# Shaping a minibinder against a Flavobacterium dienelactone hydrolase family protein

The surface covered on this target, a dienelactone hydrolase family protein from Flavobacterium, centred on a largely hydrophobic strand near the end of the modelled chain, with helices on either side. The sequence used may represent just one domain of the protein.

Target sequence: MKNSALLLFATLLFSNGINAQLKAVKYKDGSQALNGLFVKSLKKSTQNPGILLIPAWLGIDKASKDIAENLSKLGYNVFIADIYGEGNYPANTAEAGKQSGYYKSNYEIYQKRINAALQELIKSGANADNIVAIGYC

Starting 68-residue minibinder: MSQRAFVAAFRRGEDGGIPDHVLSRPVSSLSDLIELAEEAMEVSDSPAAVKRYRDLKEVFEEMEREEQ

The two are predicted to dock like this:
Amino acid sequence: MKNSALLLFATLLFSNGINAQLKAVKYKDGSQALNGLFVKSLKKSTQNPGILLIPAWLGIDKASKDIAENLSKLGYNVFIADIYGEGNYPANTAEAGKQSGYYKSNYEIYQKRINAALQELIKSGANADNIVAIGYC
Amino acid sequence: MSQRAFVAAFRRGEDGGIPDHVLSRPVSSLSDLIELAEEAMEVSDSPAAVKRYRDLKEVFEEMEREEQ
């Protein structure tokens, strides 16, 4: 008997592809290093629609990941933006409030951060004419 | 205070910021996100964006059912 049982078992372990898989994407806005997440559409499409998710004030969380995975099942390429970036992730609600307040007071920087994520979504295959965002402000 | 959520549709050739402050509302549950998507469908003049908002609504509805 060849290693068919081991291959089947290994295939089943890697068959997590039934569920959408989020992939880490490193990118930048100027000198700020950013860590986003991308999930490819589970449906083939020539339209390549995209959804940009902008996280709540505590950052990327389980809810945003769950939303992205479900949207991938509906045929969307989905990118979860990193607004804060390396060195700026809040450790508690007080820090989250300060970060949230900073972007409310510096809306141009928030816009640049969103644009950086938008460009990564387009680079990953989403059609620029077919993108909507949902996020927290 | 709970956070506000927003929706926006991007168009080719625009800067990559939020192109319109079309809609935002306080959100504390998936139900609020569903209502946001519904409002976006209602006021959008882009059929492509309407479809995207409808699909967002469907995702939020499915997730709400799973919270049972």

The binder's first strand paired with the target's I131 to C137 segment through backbone hydrogen bonds. The loop after it reached the target helix bearing Q111 and L118, while the binder's second helix lay across target L71, Y76 and V132. All structures and outcomes here came from computational prediction, and none was verified by experiment.

Each variant was built on the best design so far, called the reference, and compared with it. Residues belong to the binder unless marked as the target's.

## 1. R52->K

R52->K ranked far higher than the starting design and became the reference. Like the arginine, this lysine in the second helix rested against target Y76, N130 and V132 and hydrogen-bonded to target N130. Nearby, D55 gained contact with target L74. Lysine keeps the positive charge with a smaller tip and may have fitted more easily, though such similar contacts hardly explain so large a gain.

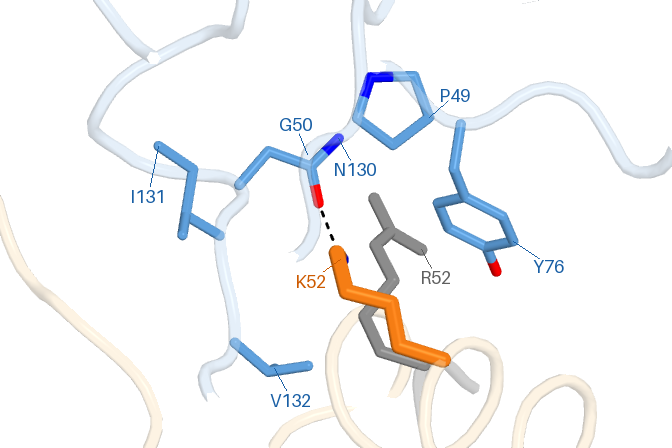
R52->K beside target Y76, N130 and V132, with the old side chain gray, the new one orange and target residues blue. In every panel, a dashed line is a polar contact in that particular model; the text follows the consensus of the predictions, so the two can differ.

## 2. K52->F

With K52->F, the design ranked far lower. The ring kept lysine's neighbours and added target P49, but could not hydrogen-bond to target N130, and L56 lost touch with target I51. Extra nonpolar surface apparently did not make up for a flexible, charged hydrogen-bond donor.

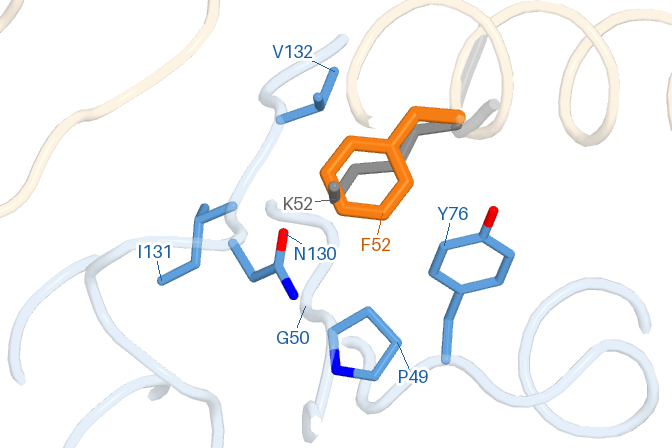
K52->F among target P49, Y76, N130 and V132.

## 3. R12->P/K52->Q

The R12->P/K52->Q variant ranked lower. In the loop, proline still touched target D129 but gave up R12's salt bridge and backbone hydrogen bond to it. Glutamine kept a hydrogen bond to target N130 and added bonds to the target backbone at N130 and V132. Each change removed a positive charge, and either could have been responsible.

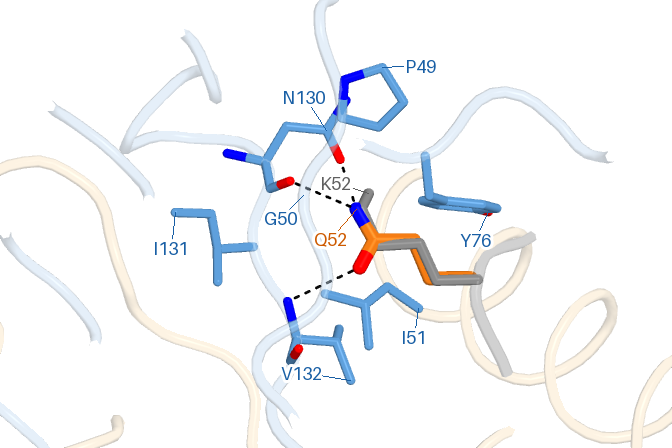
K52->Q with target Y76, N130 and V132.

## 4. K52->W/V59->Y

K52->W/V59->Y ranked far lower than the reference. Tryptophan retained only target V132 among lysine's partners, losing the hydrogen bond. Further along the helix, tyrosine kept valine's contact with target N70 but not L71, and L56 came away from target I51 and L71. The bulkier side chains may have kept the helix from settling.

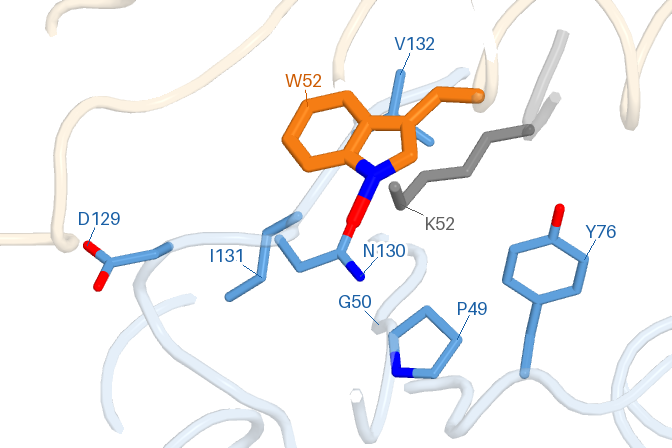
K52->W near target Y76, N130 and V132.

## 5. L33->Y

On its own, L33->Y ranked lower. Leucine, in the first helix, had only grazed target I134 and Y136, whereas tyrosine lay against target Y136 and hydrogen-bonded to it. However, A5 lost its contact with that same ring, so the new interaction may have come at the expense of an existing one.

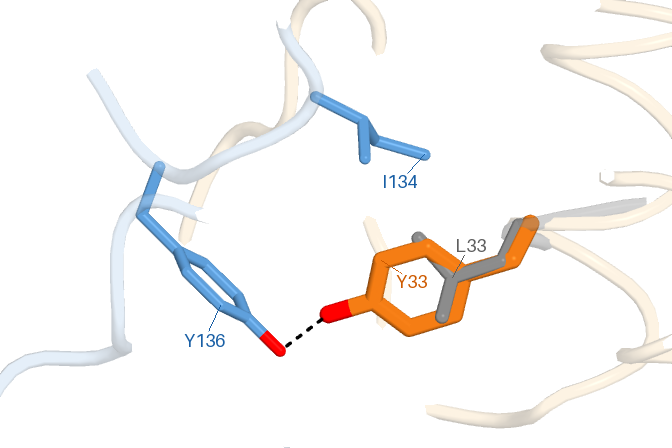
L33->Y alongside target I134 and Y136.

## 6. D20->E/K52->F/D55->R

Together, D20->E/K52->F/D55->R ranked far lower, and the binder could not be placed reliably on the target. In the reference, loop residue D20 had no stable partner, K52 bonded to target N130, and D55 touched target L74 and bonded to target Y76. K52->F had been very costly alone, making it a plausible cause.

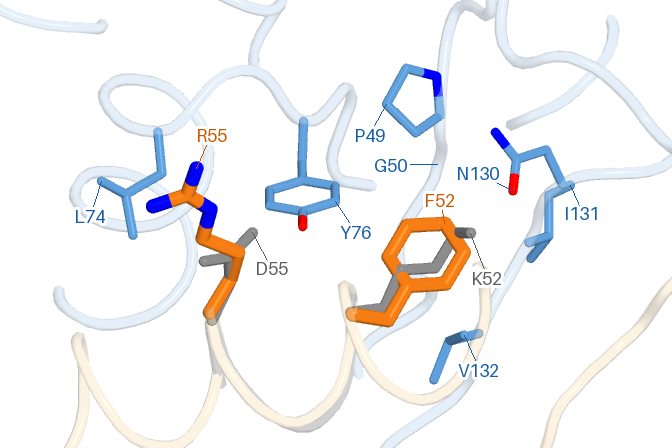
K52->F and D55->R with target L74, Y76, N130 and V132.

## 7. A8->V/K52->W

A8->V/K52->W also ranked far lower, with no dependable binding arrangement. A8 had paired through its backbone with target A133, and K52 had bonded to target N130. The result matched the earlier losses on replacing lysine, although valine's share could not be separated.

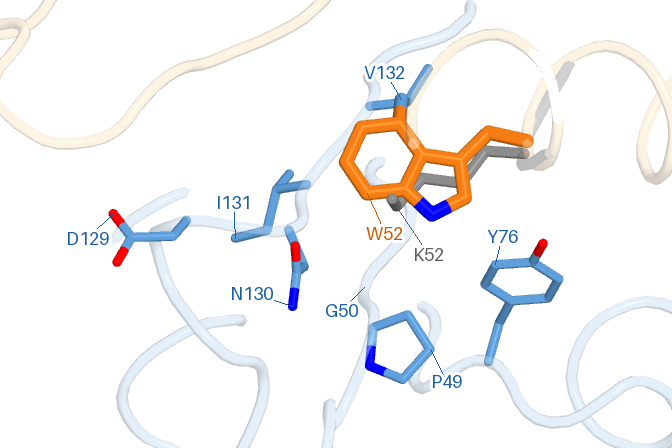
K52->W amid target Y76, D129, N130 and V132.

## 8. G17->R/D55->R

The pair G17->R/D55->R ranked higher, and both changes were carried forward. Where glycine had only brushed target N115, R17 reached from the loop to form a salt bridge with target E108. R55 stayed against target Y76 but lacked aspartate's hydrogen bond and its contact with target L74. Elsewhere, K52 gained a bond to the backbone of target D129 and V59 met target L74 and Y76, while Q3 and F6 lost some packing. Either the charge pairing or a better-seated helix could have helped.

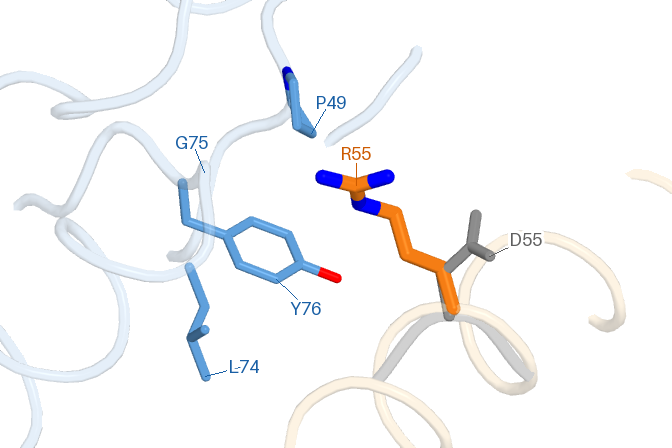
D55->R near target P49, L74 and Y76, with the old binder laid onto the new pose.

## 9. A5->I/V27->E

A5->I/V27->E ranked far lower than the new reference and left the binder's position uncertain. Both original strand residues had rested against target Y136. Isoleucine may have crowded that ring, or glutamate may have put a charge where nonpolar packing was needed.

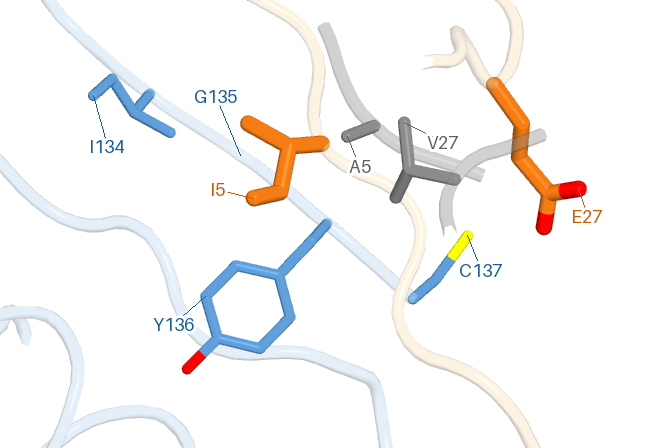
A5->I and V27->E beside target I134, G135, Y136 and C137.

## 10. R4->E/F6->Y/A8->L

The variant carrying R4->E/F6->Y/A8->L ranked far lower. These first-strand positions kept their backbone bonds to target C137, G135 and A133. Y6 even added a hydrogen bond to target Y110, and L8 leaned on target A133, but R17's salt bridge to target E108 disappeared. That loss may have contributed, yet the contacts did not clearly account for the size of the drop.

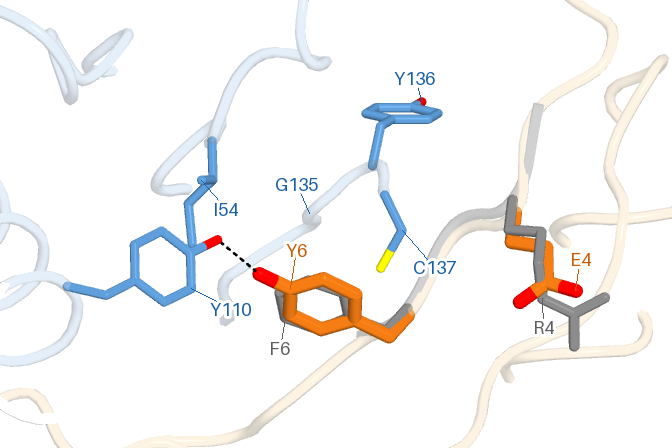
F6->Y and R4->E with target I54, Y110, G135 and C137.

## 11. Y53->L/F60->Y/M63->Y

With Y53->L/F60->Y/M63->Y, the design ranked far lower and gave no trustworthy complex. Along the second helix, Y53 had skimmed target V132, F60 had met target I134, and M63 had covered target N70 and L74. New hydroxyls or altered bulk may have disturbed this mostly hydrophobic face, but no single change was isolated.

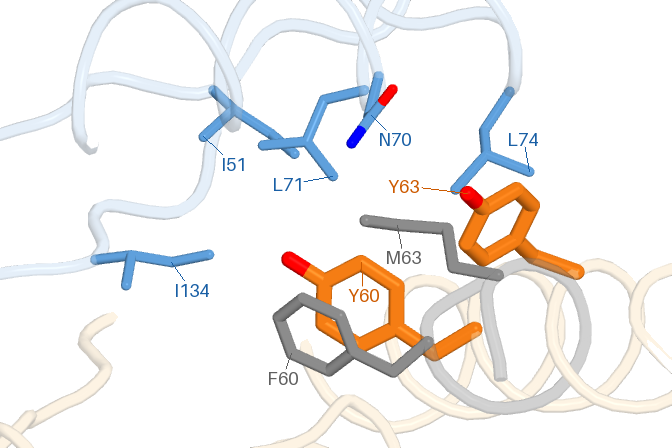
M63->Y and F60->Y near target N70, L71, L74 and I134.

## 12. Q3->I/A8->G

Q3->I/A8->G ranked far lower. Isoleucine touched target Y136 as glutamine had, and glycine preserved the backbone bond to target A133. Some contacts appeared elsewhere, including F6 with target I54, while R17's salt bridge to target E108 was lost. Glycine's flexibility often destabilizes strands, a possible cost that contacts alone would not reveal.

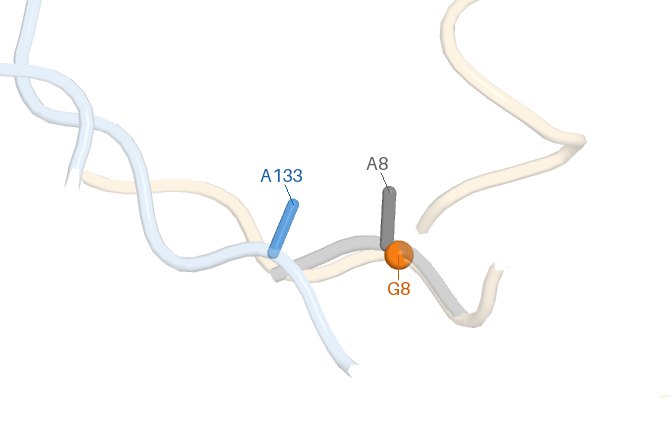
A8->G next to target A133.

## 13. A8->Y/D20->E/L33->Y

The combination A8->Y/D20->E/L33->Y ranked higher and became the reference. Y8 kept the backbone bond to target A133, and E20 lay against target Y107 as D20 now had. Y33 packed against and hydrogen-bonded to target Y136, where leucine had made no lasting contact. L56 gained target Y76, while F60 loosened from target I134.

Unlike in variant 5, A5 stayed on target Y136. The value of Y33 may therefore have depended on its surroundings, or the accompanying changes may have supplied the gain.

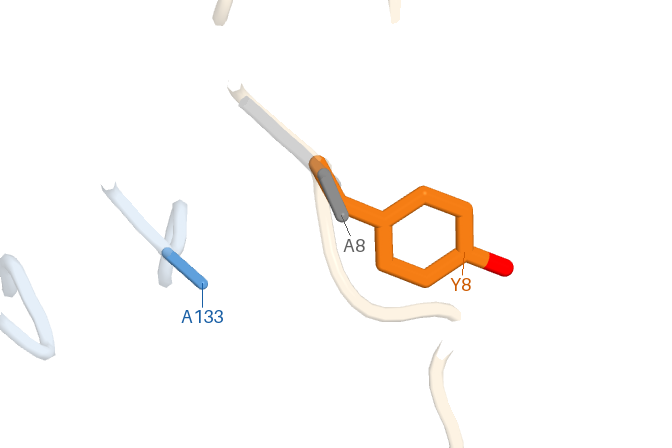
A8->Y next to target A133.

## 14. F10->R/D15->S/R55->V

F10->R/D15->S/R55->V ranked far lower, and no reliable placement emerged. F10 had nestled among target L52, L118, I131 and A133, D15 had grazed target N115, and R55 had lain on target P49 and Y76. Putting a charge into F10's hydrophobic site seemed the likeliest cause, though it was not tested alone.

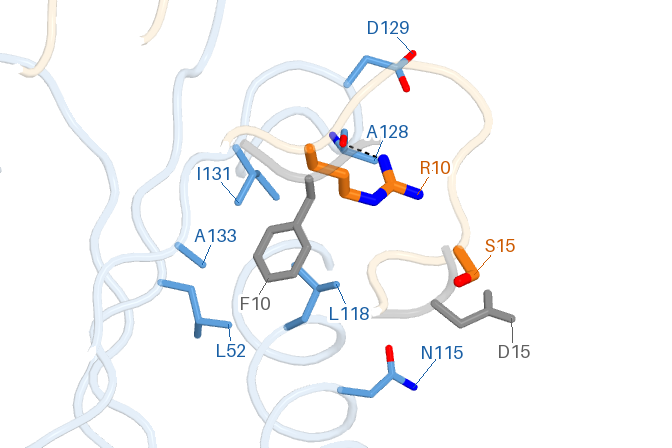
F10->R and D15->S with target L52, N115, L118, I131 and A133.

## 15. R12->E/E20->D/E62->Q

R12->E/E20->D/E62->Q ranked about level with the reference and was not kept. Position 12 still only skimmed target D129, position 20 stayed on target Y107, and position 62 stayed on target L74. R12's earlier salt bridge was already absent from this reference, which may explain why reversing its charge was tolerated.

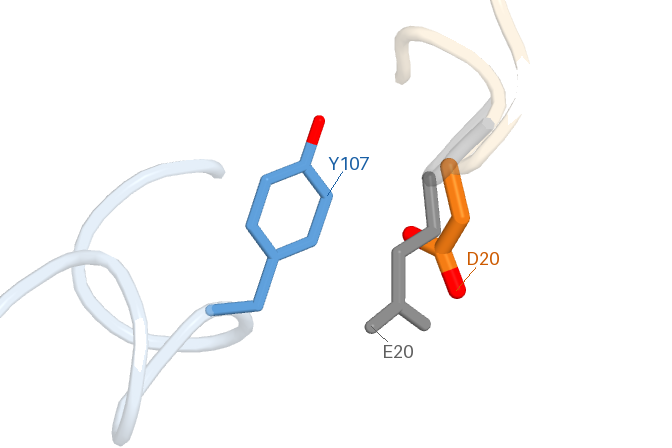
E20->D beside target Y107.

## 16. D15->E/I18->D/F60->Y

The D15->E/I18->D/F60->Y variant ranked far lower, with its binding geometry unresolved. D15 and F60 had made only glancing contact with target N115 and I134, respectively. I18 had been more engaged, resting on target I114 while its backbone bonded to target Y107 and Q111. Aspartate may have removed a hydrophobic anchor for the loop, although F60->Y had also featured in the large drop of variant 11.

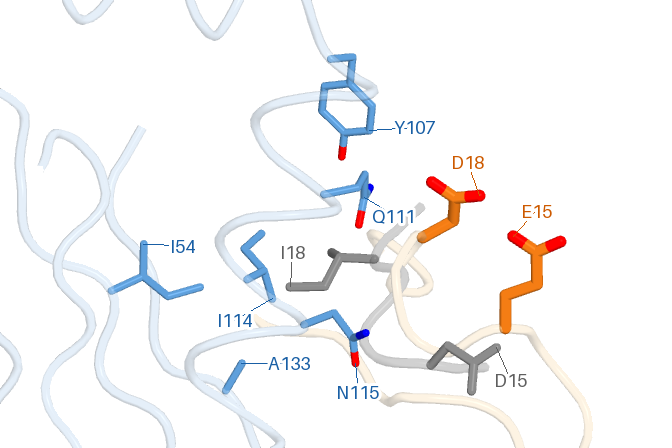
I18->D and D15->E near target Y107, Q111, I114 and N115, with the variant laid onto the earlier design's pose.

## 17. L56->H

The single change L56->H ranked far lower. Leucine had sat against target Y76 and I134, with a backbone hydrogen bond to the former, whereas histidine found no consistent partner. The binder shifted, Q3 and A5 left target Y136, and F10 lost its backbone bond to target I131. A polar ring apparently could not seat the helix as leucine did, and the effects reached the paired strand.

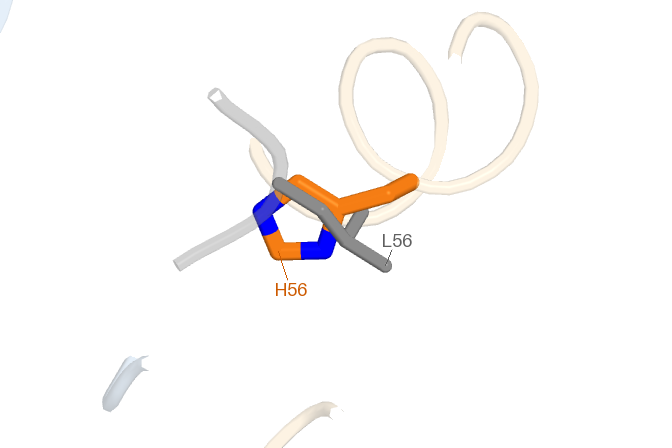
L56->H with the old binder laid onto the new pose and no target residue close enough to draw.

## 18. Y53->W

Y53->W ranked far lower. Tryptophan pressed against target V132, which tyrosine had scarcely reached, and Q3 gained contacts with target A56 and W57. Meanwhile, both A5 and Y33 lost hold of target Y136. The larger ring may have improved its own packing at the cost of the wider fit.

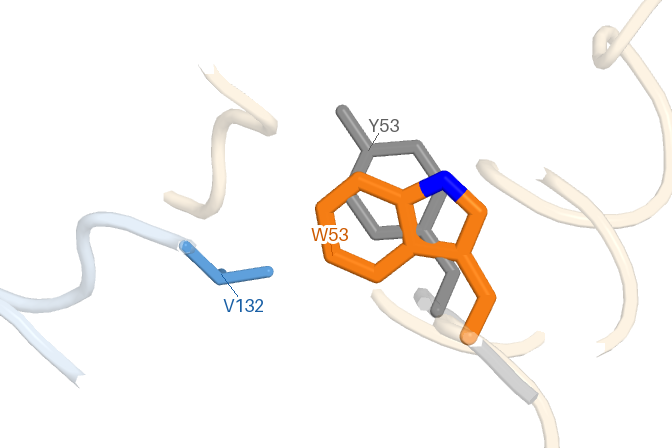
Y53->W beside target V132.

## The resulting design

Variant 13 was the best overall. It ranked far higher than the start, had a confidently predicted interface, and carried A8->Y/G17->R/D20->E/L33->Y/R52->K/D55->R.

Final sequence: MSQRAFVYAFRRGEDGRIPEHVLSRPVSSLSDYIELAEEAMEVSDSPAAVKKYRRLKEVFEEMEREEQ

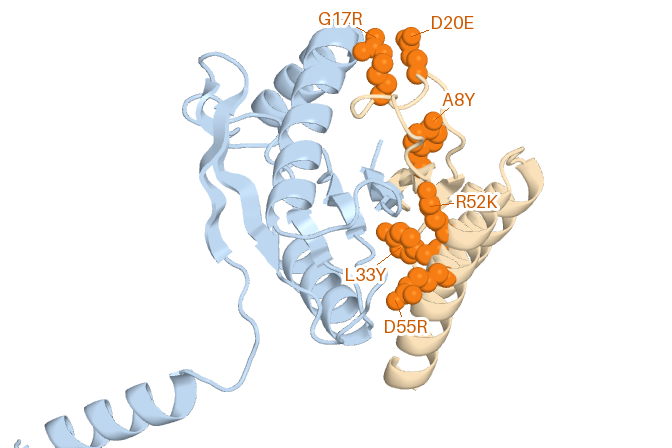
The whole final complex, with the target pale blue, the binder pale orange and side chains that differ from the start as orange spheres.

## What this target wants from a binder

The predictions favored backbone pairing of binder positions 4, 6, 8 and 10 with target C137, G135, A133 and I131, surrounded by hydrophobic packing. F10 occupied the site around target L52 and L118, I18 covered target I114, and L56, V59 and M63 seated the second helix. Of these side chains, only L56 was tested alone. Small A5 and aromatic Y33 met target Y136, although Y33 appeared in a gain only alongside other changes.

The clearest preference was for lysine at position 52, a slender, positive hydrogen-bond donor beside target D129 and N130. Arginines at 17 and 55 were favored as a pair, though the salt bridge to target E108 did not persist in the final design. Positions 12, 20 and 62 tolerated a joint exchange of polar residues.

The predictions disfavored aromatic rings at 52, histidine at 56 and tryptophan at 53. Less directly, they argued against charges at 10, 18 and 27, and against pulling A5 off target Y136. An added contact often accompanied a lower rank when established ones were lost, so each change is best judged across the whole interface.